# Substitutions in a nanobody designed against a plant ubiquitin-like domain

The target is the ubiquitin-like domain of the ubiquitin-like domain-containing CTD phosphatase from Arabidopsis thaliana.

Target sequence: LTLTVKWNGKEYTVRICADDSVAELKRRICLLTTVLPKRQKLLYPKIGNKLSDDSLLLSSISFKPSLKMTMIGTVEDD

Starting nanobody: QVQLQESGGGLVQAGGSLRLSCAASGTTVSGNPVGWYRQAPGKERELVAGITLNGRPDYADSVKGRFTISRDNAKNTVYLQMNSLKPEDTAVYYCAVFVVEGYVYPKVYDYWGQGTQVTVSS

The predicted pose of the binder on its target:
Amino acid sequence: LTLTVKWNGKEYTVRICADDSVAELKRRICLLTTVLPKRQKLLYPKIGNKLSDDSLLLSSISFKPSLKMTMIGTVEDD
Amino acid sequence: QVQLQESGGGLVQAGGSLRLSCAASGTTVSGNPVGWYRQAPGKERELVAGITLNGRPDYADSVKGRFTISRDNAKNTVYLQMNSLKPEDTAVYYCAVFVVEGYVYPKVYDYWGQGTQVTVSS
């Protein structure tokens, strides 16, 4: 499963297993962006709030290669 | 070609400690995100500790305060220090490096080791 994730003026092309959960997707995005998973809001066309459910498997979501995910979130300052 | 070689797994009593090592060749661990994942039989693979692109460590809640990720850039090696081990930590542990290429359109290439078994007996 290959996803394009938009954040902070960049578009990341990310590989991830369809058997992975939304929680794991957020952790992968955290590795790339330093935005903690709990600070991430993931948006994707026509799926409502499914990406707010960390336990949901990515295989249950209809991703399309032409569409992009948007991550909204900030790096925590410490 | 990128190769990752894990070592340091084994059998340990509950409350014990292990240190996992992941030696990389064909890429550098410096400047790329790295992580330690684990998978127990019949369970989903999970990230337990990682170092982000900016160099910041992050941990799963289940291991915070017990596990420490680090890297030695001179040896091109990533470590996972595992303390206060519990039977539920029993899994195959995999290291991963996520090589990021590009600036505006970063492409991420994931590379994985073969895994090392950690077994924590009660």

The site combines an exposed target strand, Lys10 to Arg15, with a helix face where Cys30, Leu31 and Leu32 form a hydrophobic patch between Arg28 and Thr34. The binder's CDR3 pairs with the strand, while its CDR2 and framework cover much of the helix. Numbering is sequential along each chain and follows no antibody scheme. All structures here are predicted, and every outcome comes from scoring those modelled interfaces, with nothing measured.

## 1. Asp110→Gln

This CDR3 substitution leaves the score about level. The binder's Asp110 forms a salt bridge with target Arg15, whereas neutral glutamine hydrogen-bonds to that residue's backbone. Binder Val108 also loses its backbone bond to target Thr13. The charge pair appears dispensable here, and the starting design stays.

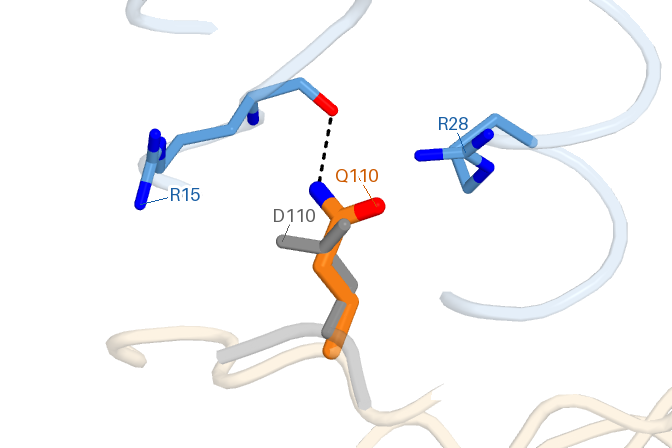
Asp110→Gln beside target Arg15 and Arg28, with the old side chain gray, the new one orange and target residues blue. These views use one predicted model apiece and draw its polar contacts as dashes; the text goes by what most predictions agree on, which may be fewer bonds.

## 2. Arg56→Ser

Serine at this CDR2 position is expected to hurt. The arginine lies against target Thr34, hydrogen-bonds to the backbone of Glu76 and pairs with the charge of Asp78. Serine probably lacks the reach and charge to replace it, and the model cannot place the candidate reliably. Arginine stays.

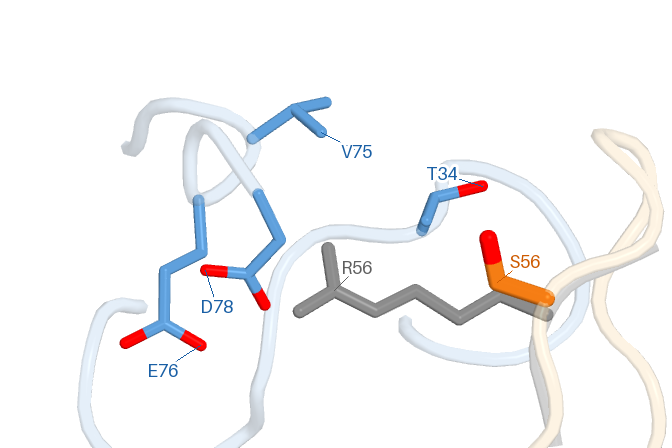
Arg56→Ser with target Thr34, Val75, Glu76 and Asp78.

## 3. Tyr109→Thr

The candidate is superior by the score and becomes the best design so far. The CDR3 tyrosine has no stable contact, and threonine only grazes target Arg15. Elsewhere, binder Pro33 gains packing against target Leu32, while hydrogen bonds from binder Tyr37 to target Glu24 and binder Val108 to target Thr13 disappear. The benefit may be indirect, perhaps because a smaller, strand-favoring residue helps the loop settle.

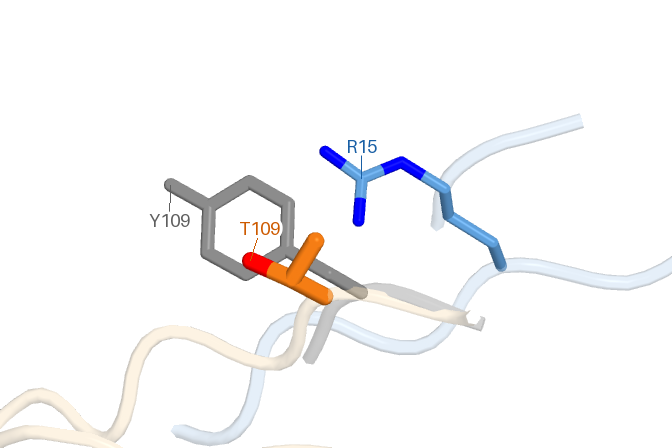
Tyr109→Thr with target Arg15.

## 4. Val34→Asp/Val104→Leu

This pair makes binding less likely, by the model, and is dropped. Binder position 34, in CDR1, still just brushes target Leu31, and binder position 104 keeps its backbone bond to target Glu11. The contacts do not explain the decline. Aspartate may be costly at a normally inward-facing position, but neither substitution is isolated.

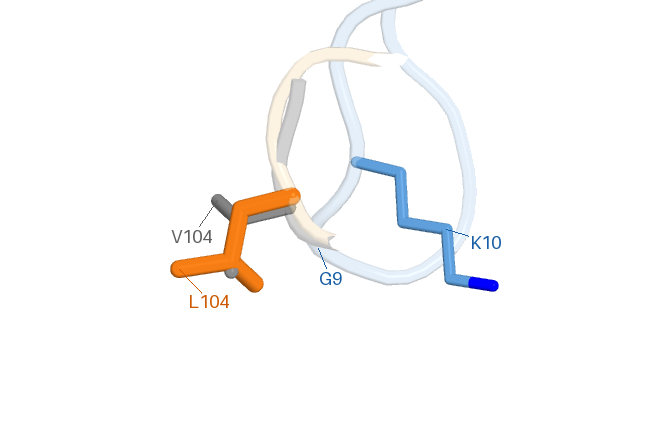
Val104→Leu with target Gly9 and Lys10.

## 5. Gly50→Lys/Val104→Glu

Together these are expected to hurt badly, and neither is kept. Beforehand, binder Gly50 lightly touches target Leu31 and binder Val104 bonds to the backbone of target Glu11. Afterwards, no dependable binding arrangement emerges. A long, charged lysine could crowd the hydrophobic patch, though this candidate cannot separate its effect from the glutamate's.

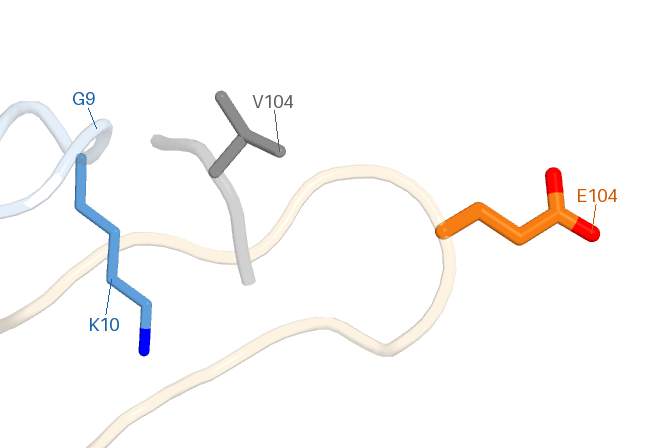
Val104→Glu, laid onto the earlier design's pose, with target Gly9 and Lys10.

## 6. Thr52→Ile

Isoleucine is far inferior by the score, so threonine stays. This CDR2 threonine nestles against target Cys30, Leu31 and Thr34 and hydrogen-bonds to Thr34. Isoleucine retains the branching but adds bulk and removes the hydroxyl, and the binder's placement becomes uncertain. The spot seems to need a compact residue that can both pack and bond.

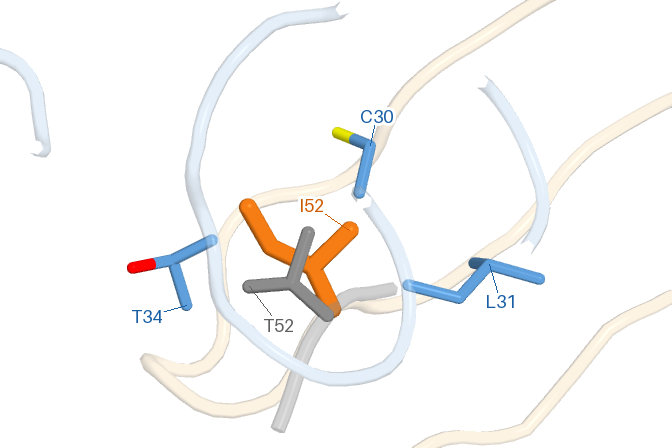
Thr52→Ile with target Cys30, Leu31 and Thr34.

## 7. Gly50→Ile

By the model, this candidate is much less likely to bind, and it is discarded. The CDR2 glycine sits just within reach of target Leu31, and isoleucine yields no convincing complex. Since candidates with a charged and a hydrophobic replacement both fare badly, lack of room is a plausible cause.

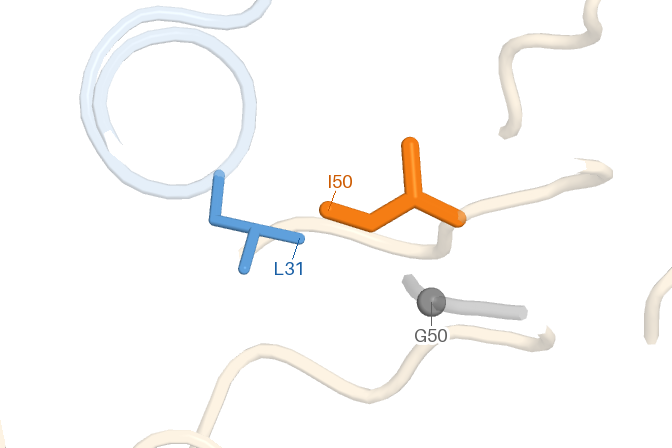
Gly50→Ile with target Leu31.

## 8. Val100→Ala

Trimming this CDR3 side chain is expected to hurt greatly, so valine remains. It only skims target Leu32, yet with alanine the model loses confidence in the complex. So light a contact hardly explains the result, and valine may instead support the loop's shape.

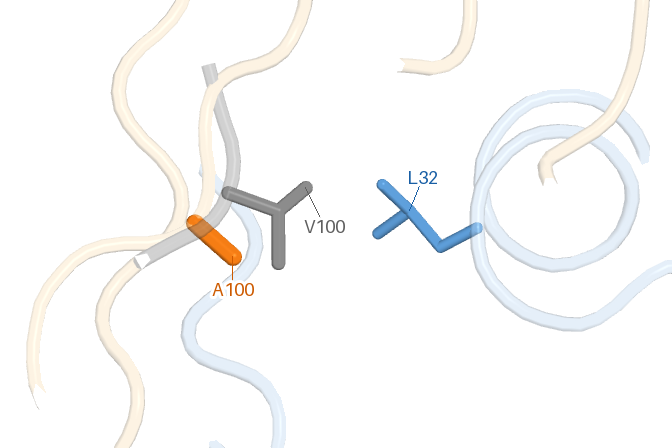
Val100→Ala with target Leu32.

## 9. Pro106→Leu

Leucine is expected to help and is carried forward. The CDR3 proline rests against target Lys10, Glu11 and Tyr12, with a backbone bond to Thr13. Leucine keeps that bond and the packing against Lys10 and Tyr12, and adds a backbone bond to Glu11. Unlike proline, it has an amide hydrogen to donate, which probably improves strand pairing enough to outweigh binder Tyr103 losing contact with target Lys10.

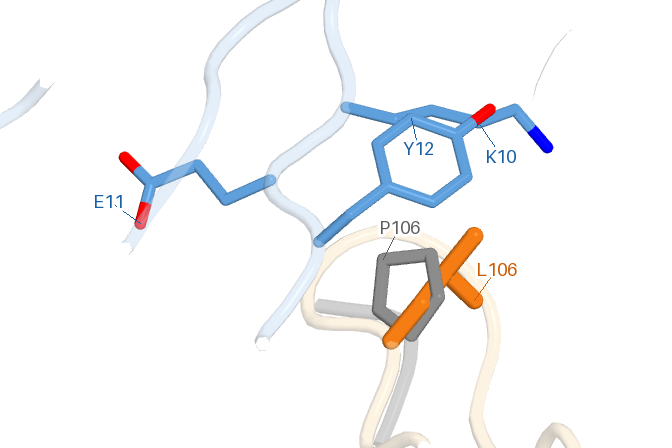
Pro106→Leu with target Lys10, Glu11 and Tyr12.

## 10. Phe98→Tyr

By the score, the candidate is inferior to the best design so far, and phenylalanine stays. Either ring at this CDR3 position lies against target Arg28 and Leu31. However, binder Tyr37 loses its hydrogen bond to target Arg28, and binder Glu44 its bond to the backbone of target Ser21. The added hydroxyl may unsettle these framework contacts, even as binder Val108 gains contact with target Thr13 and Val14.

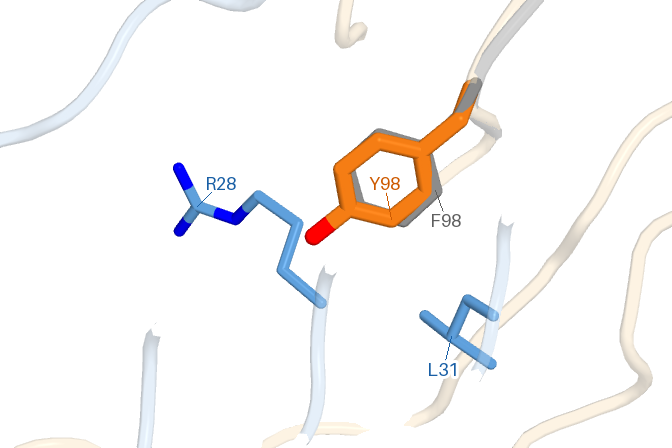
Phe98→Tyr with target Arg28 and Leu31.

## 11. Asn32→Lys/Asp58→Glu

The model rates this candidate more likely to bind, and both substitutions are kept. Binder position 32, in CDR1, still has no lasting contact, and position 58, in CDR2, still only grazes target Cys30 and Leu36. The gains appear in CDR3, where Val108 regains its backbone bond to target Thr13 and packs against target Val14, and binder Asp110 forms a salt bridge with target Arg15. Some contacts go, including binder Leu47's backbone bond to target Arg27. The effect looks indirect and cannot be assigned to either substitution.

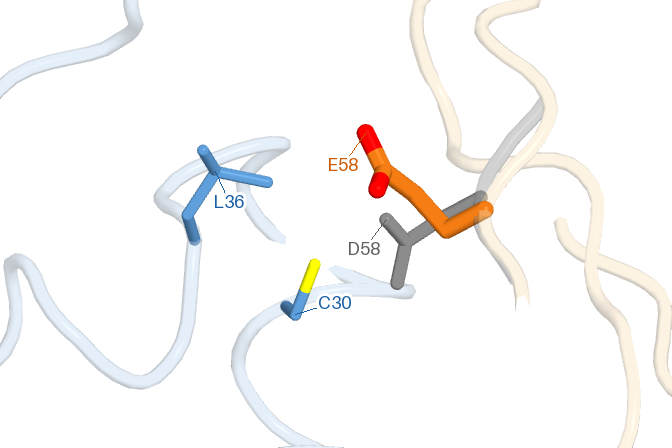
Asp58→Glu with target Cys30 and Leu36.

## 12. Asn54→His/Leu106→His

The two histidines are expected to hurt and are not retained. Binder His54 preserves the contacts with target Thr34 and adds packing against Thr33, while binder His106 matches leucine's contacts. Nearby, binder Val108 loses its backbone-to-backbone pairing with target Thr13 and its packing against Val14, though it still meets Thr13 in other ways. Poorer strand pairing may be responsible, through either substitution.

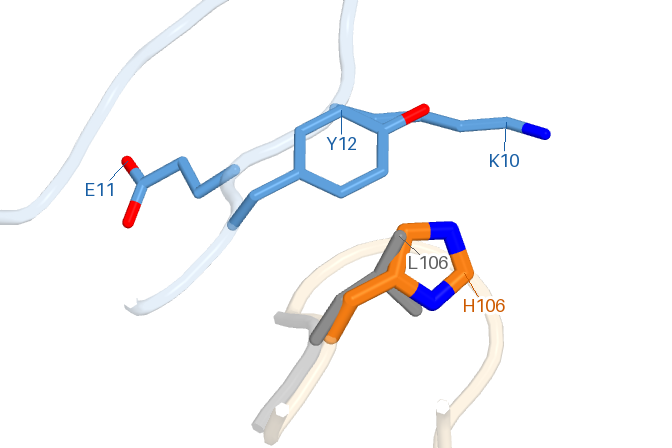
Leu106→His with target Lys10, Glu11 and Tyr12.

## 13. Ile51→Pro

Proline makes binding far less likely, by the model, and is rejected. The CDR2 isoleucine has only marginal contact with target Leu31, but its replacement leaves no trustworthy pose. Proline restricts the backbone and removes an amide hydrogen, so it may distort the stretch that presents binder Thr52 and Leu53 to the helix.

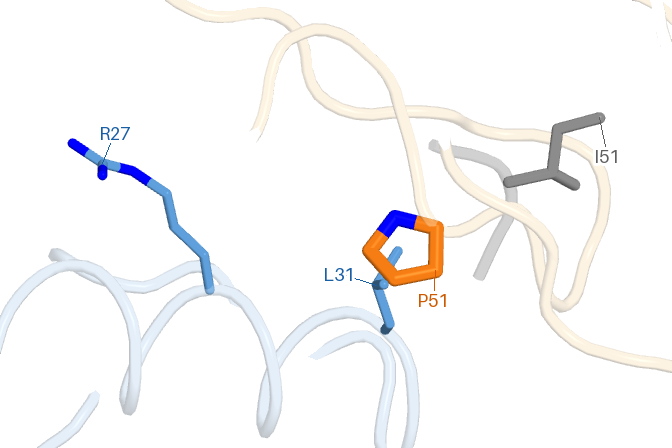
Ile51→Pro, laid onto the earlier design's pose, with target Arg27 and Leu31.

## 14. Glu58→Leu/Val104→Gly

This candidate is greatly inferior by the score and is set aside. Binder Leu58 now presses against target Cys30, while binder Thr52 loses that contact. Binder Gly104 retains the backbone bond to target Glu11. Leucine may displace the threonine, or glycine may loosen CDR3, and the pair leaves both possibilities open.

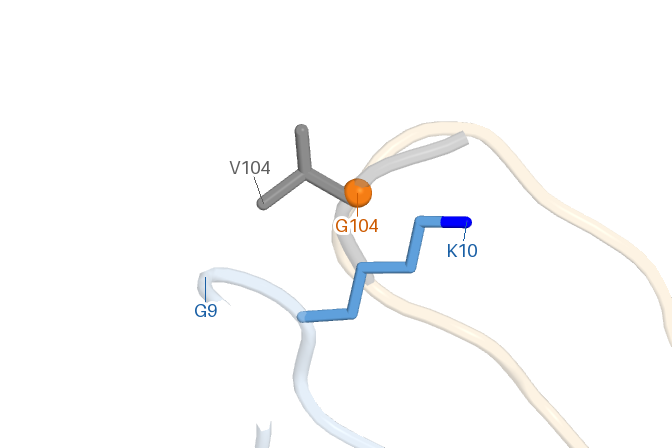
Val104→Gly with target Gly9 and Lys10.

## 15. Val104→Glu

Glutamate alone is expected to make little difference, so valine stays. The backbone bond to target Glu11 persists, as suits a contact that does not use the side chain. This points to binder Lys50 as the likelier problem in candidate 5, although the surrounding design has since changed.

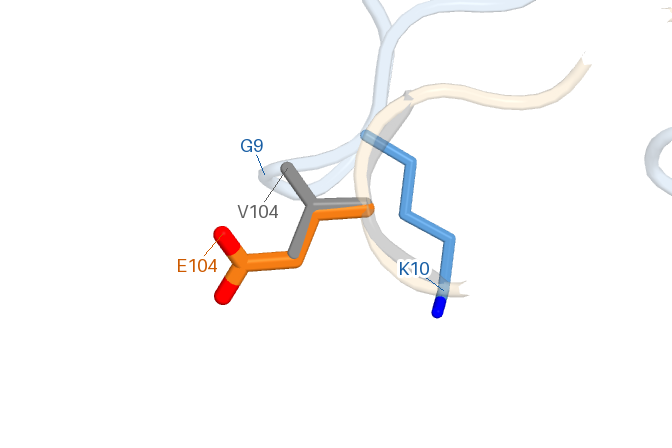
Val104→Glu with target Gly9 and Lys10.

## 16. Leu53→Tyr

By the model, this candidate is about as likely to bind as the best design so far, which stands. The CDR2 backbone bond to target Leu31 survives. The ring adds packing against target Leu32, but binder Asn54 loses its hydrogen bond to target Thr34, and these changes may cancel.

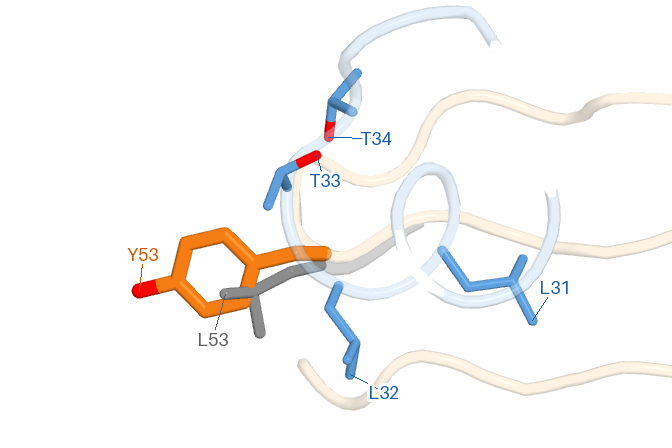
Leu53→Tyr with target Leu31, Leu32, Thr33 and Thr34.

## 17. Asp110→Glu

The longer acid is inferior by the score, and aspartate is retained. The salt bridge moves from target Arg15 to target Arg28. Glutamine gives up the same bridge without penalty in the starting design but still touches Arg15, so the cost may lie in turning toward Arg28, which binder Tyr37 and Phe98 already engage.

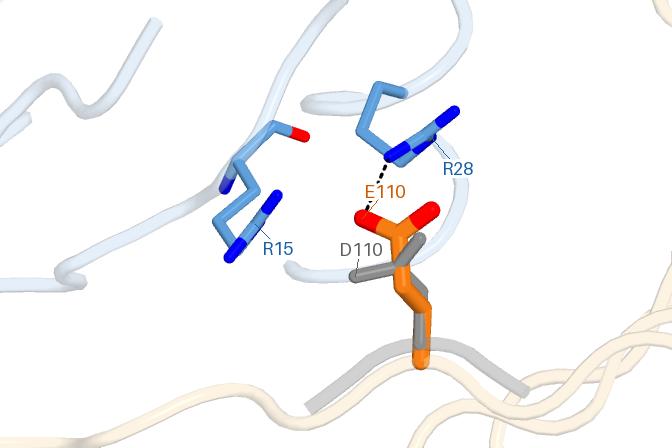
Asp110→Glu with target Arg15 and Arg28.

## The resulting design and what the target wants

The best design overall is candidate 11, carrying Asn32→Lys/Asp58→Glu/Pro106→Leu/Tyr109→Thr. It is far superior to the start by the score, and its interface is predicted with confidence.

Final sequence: QVQLQESGGGLVQAGGSLRLSCAASGTTVSGKPVGWYRQAPGKERELVAGITLNGRPEYADSVKGRFTISRDNAKNTVYLQMNSLKPEDTAVYYCAVFVVEGYVYLKVTDYWGQGTQVTVSS

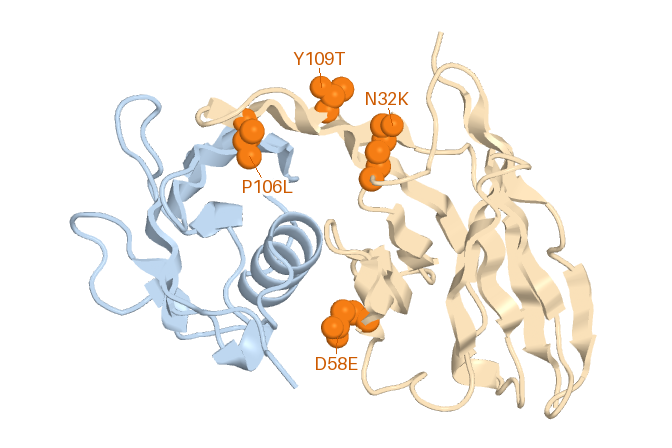
The whole final complex, with the target pale blue, the binder pale orange and side chains that differ from the start as orange spheres.

Along the strand, the predictions favor backbone pairing of binder positions 104, 106 and 108 with target Glu11 and Thr13. In the binder, leucine is preferred to proline at 106, apparently because it both packs and donates a backbone hydrogen bond. Position 104 accepts valine or glutamate, threonine outperforms tyrosine at 109, and aspartate suits 110 better than glutamate.

Over the helix, the predictions favor a close fit around target Leu31 with polar contacts to target Thr34. On the binder, that means a compact, hydroxyl-bearing Thr52, a backbone bond from position 53, a long, positive Arg56 and a nonpolar ring at Phe98, supported by framework Tyr37 and Leu47. They disfavor bulk at binder Gly50, proline at Ile51 and shrinking Val100, all positions that scarcely contact the target yet cost heavily when changed in these ways.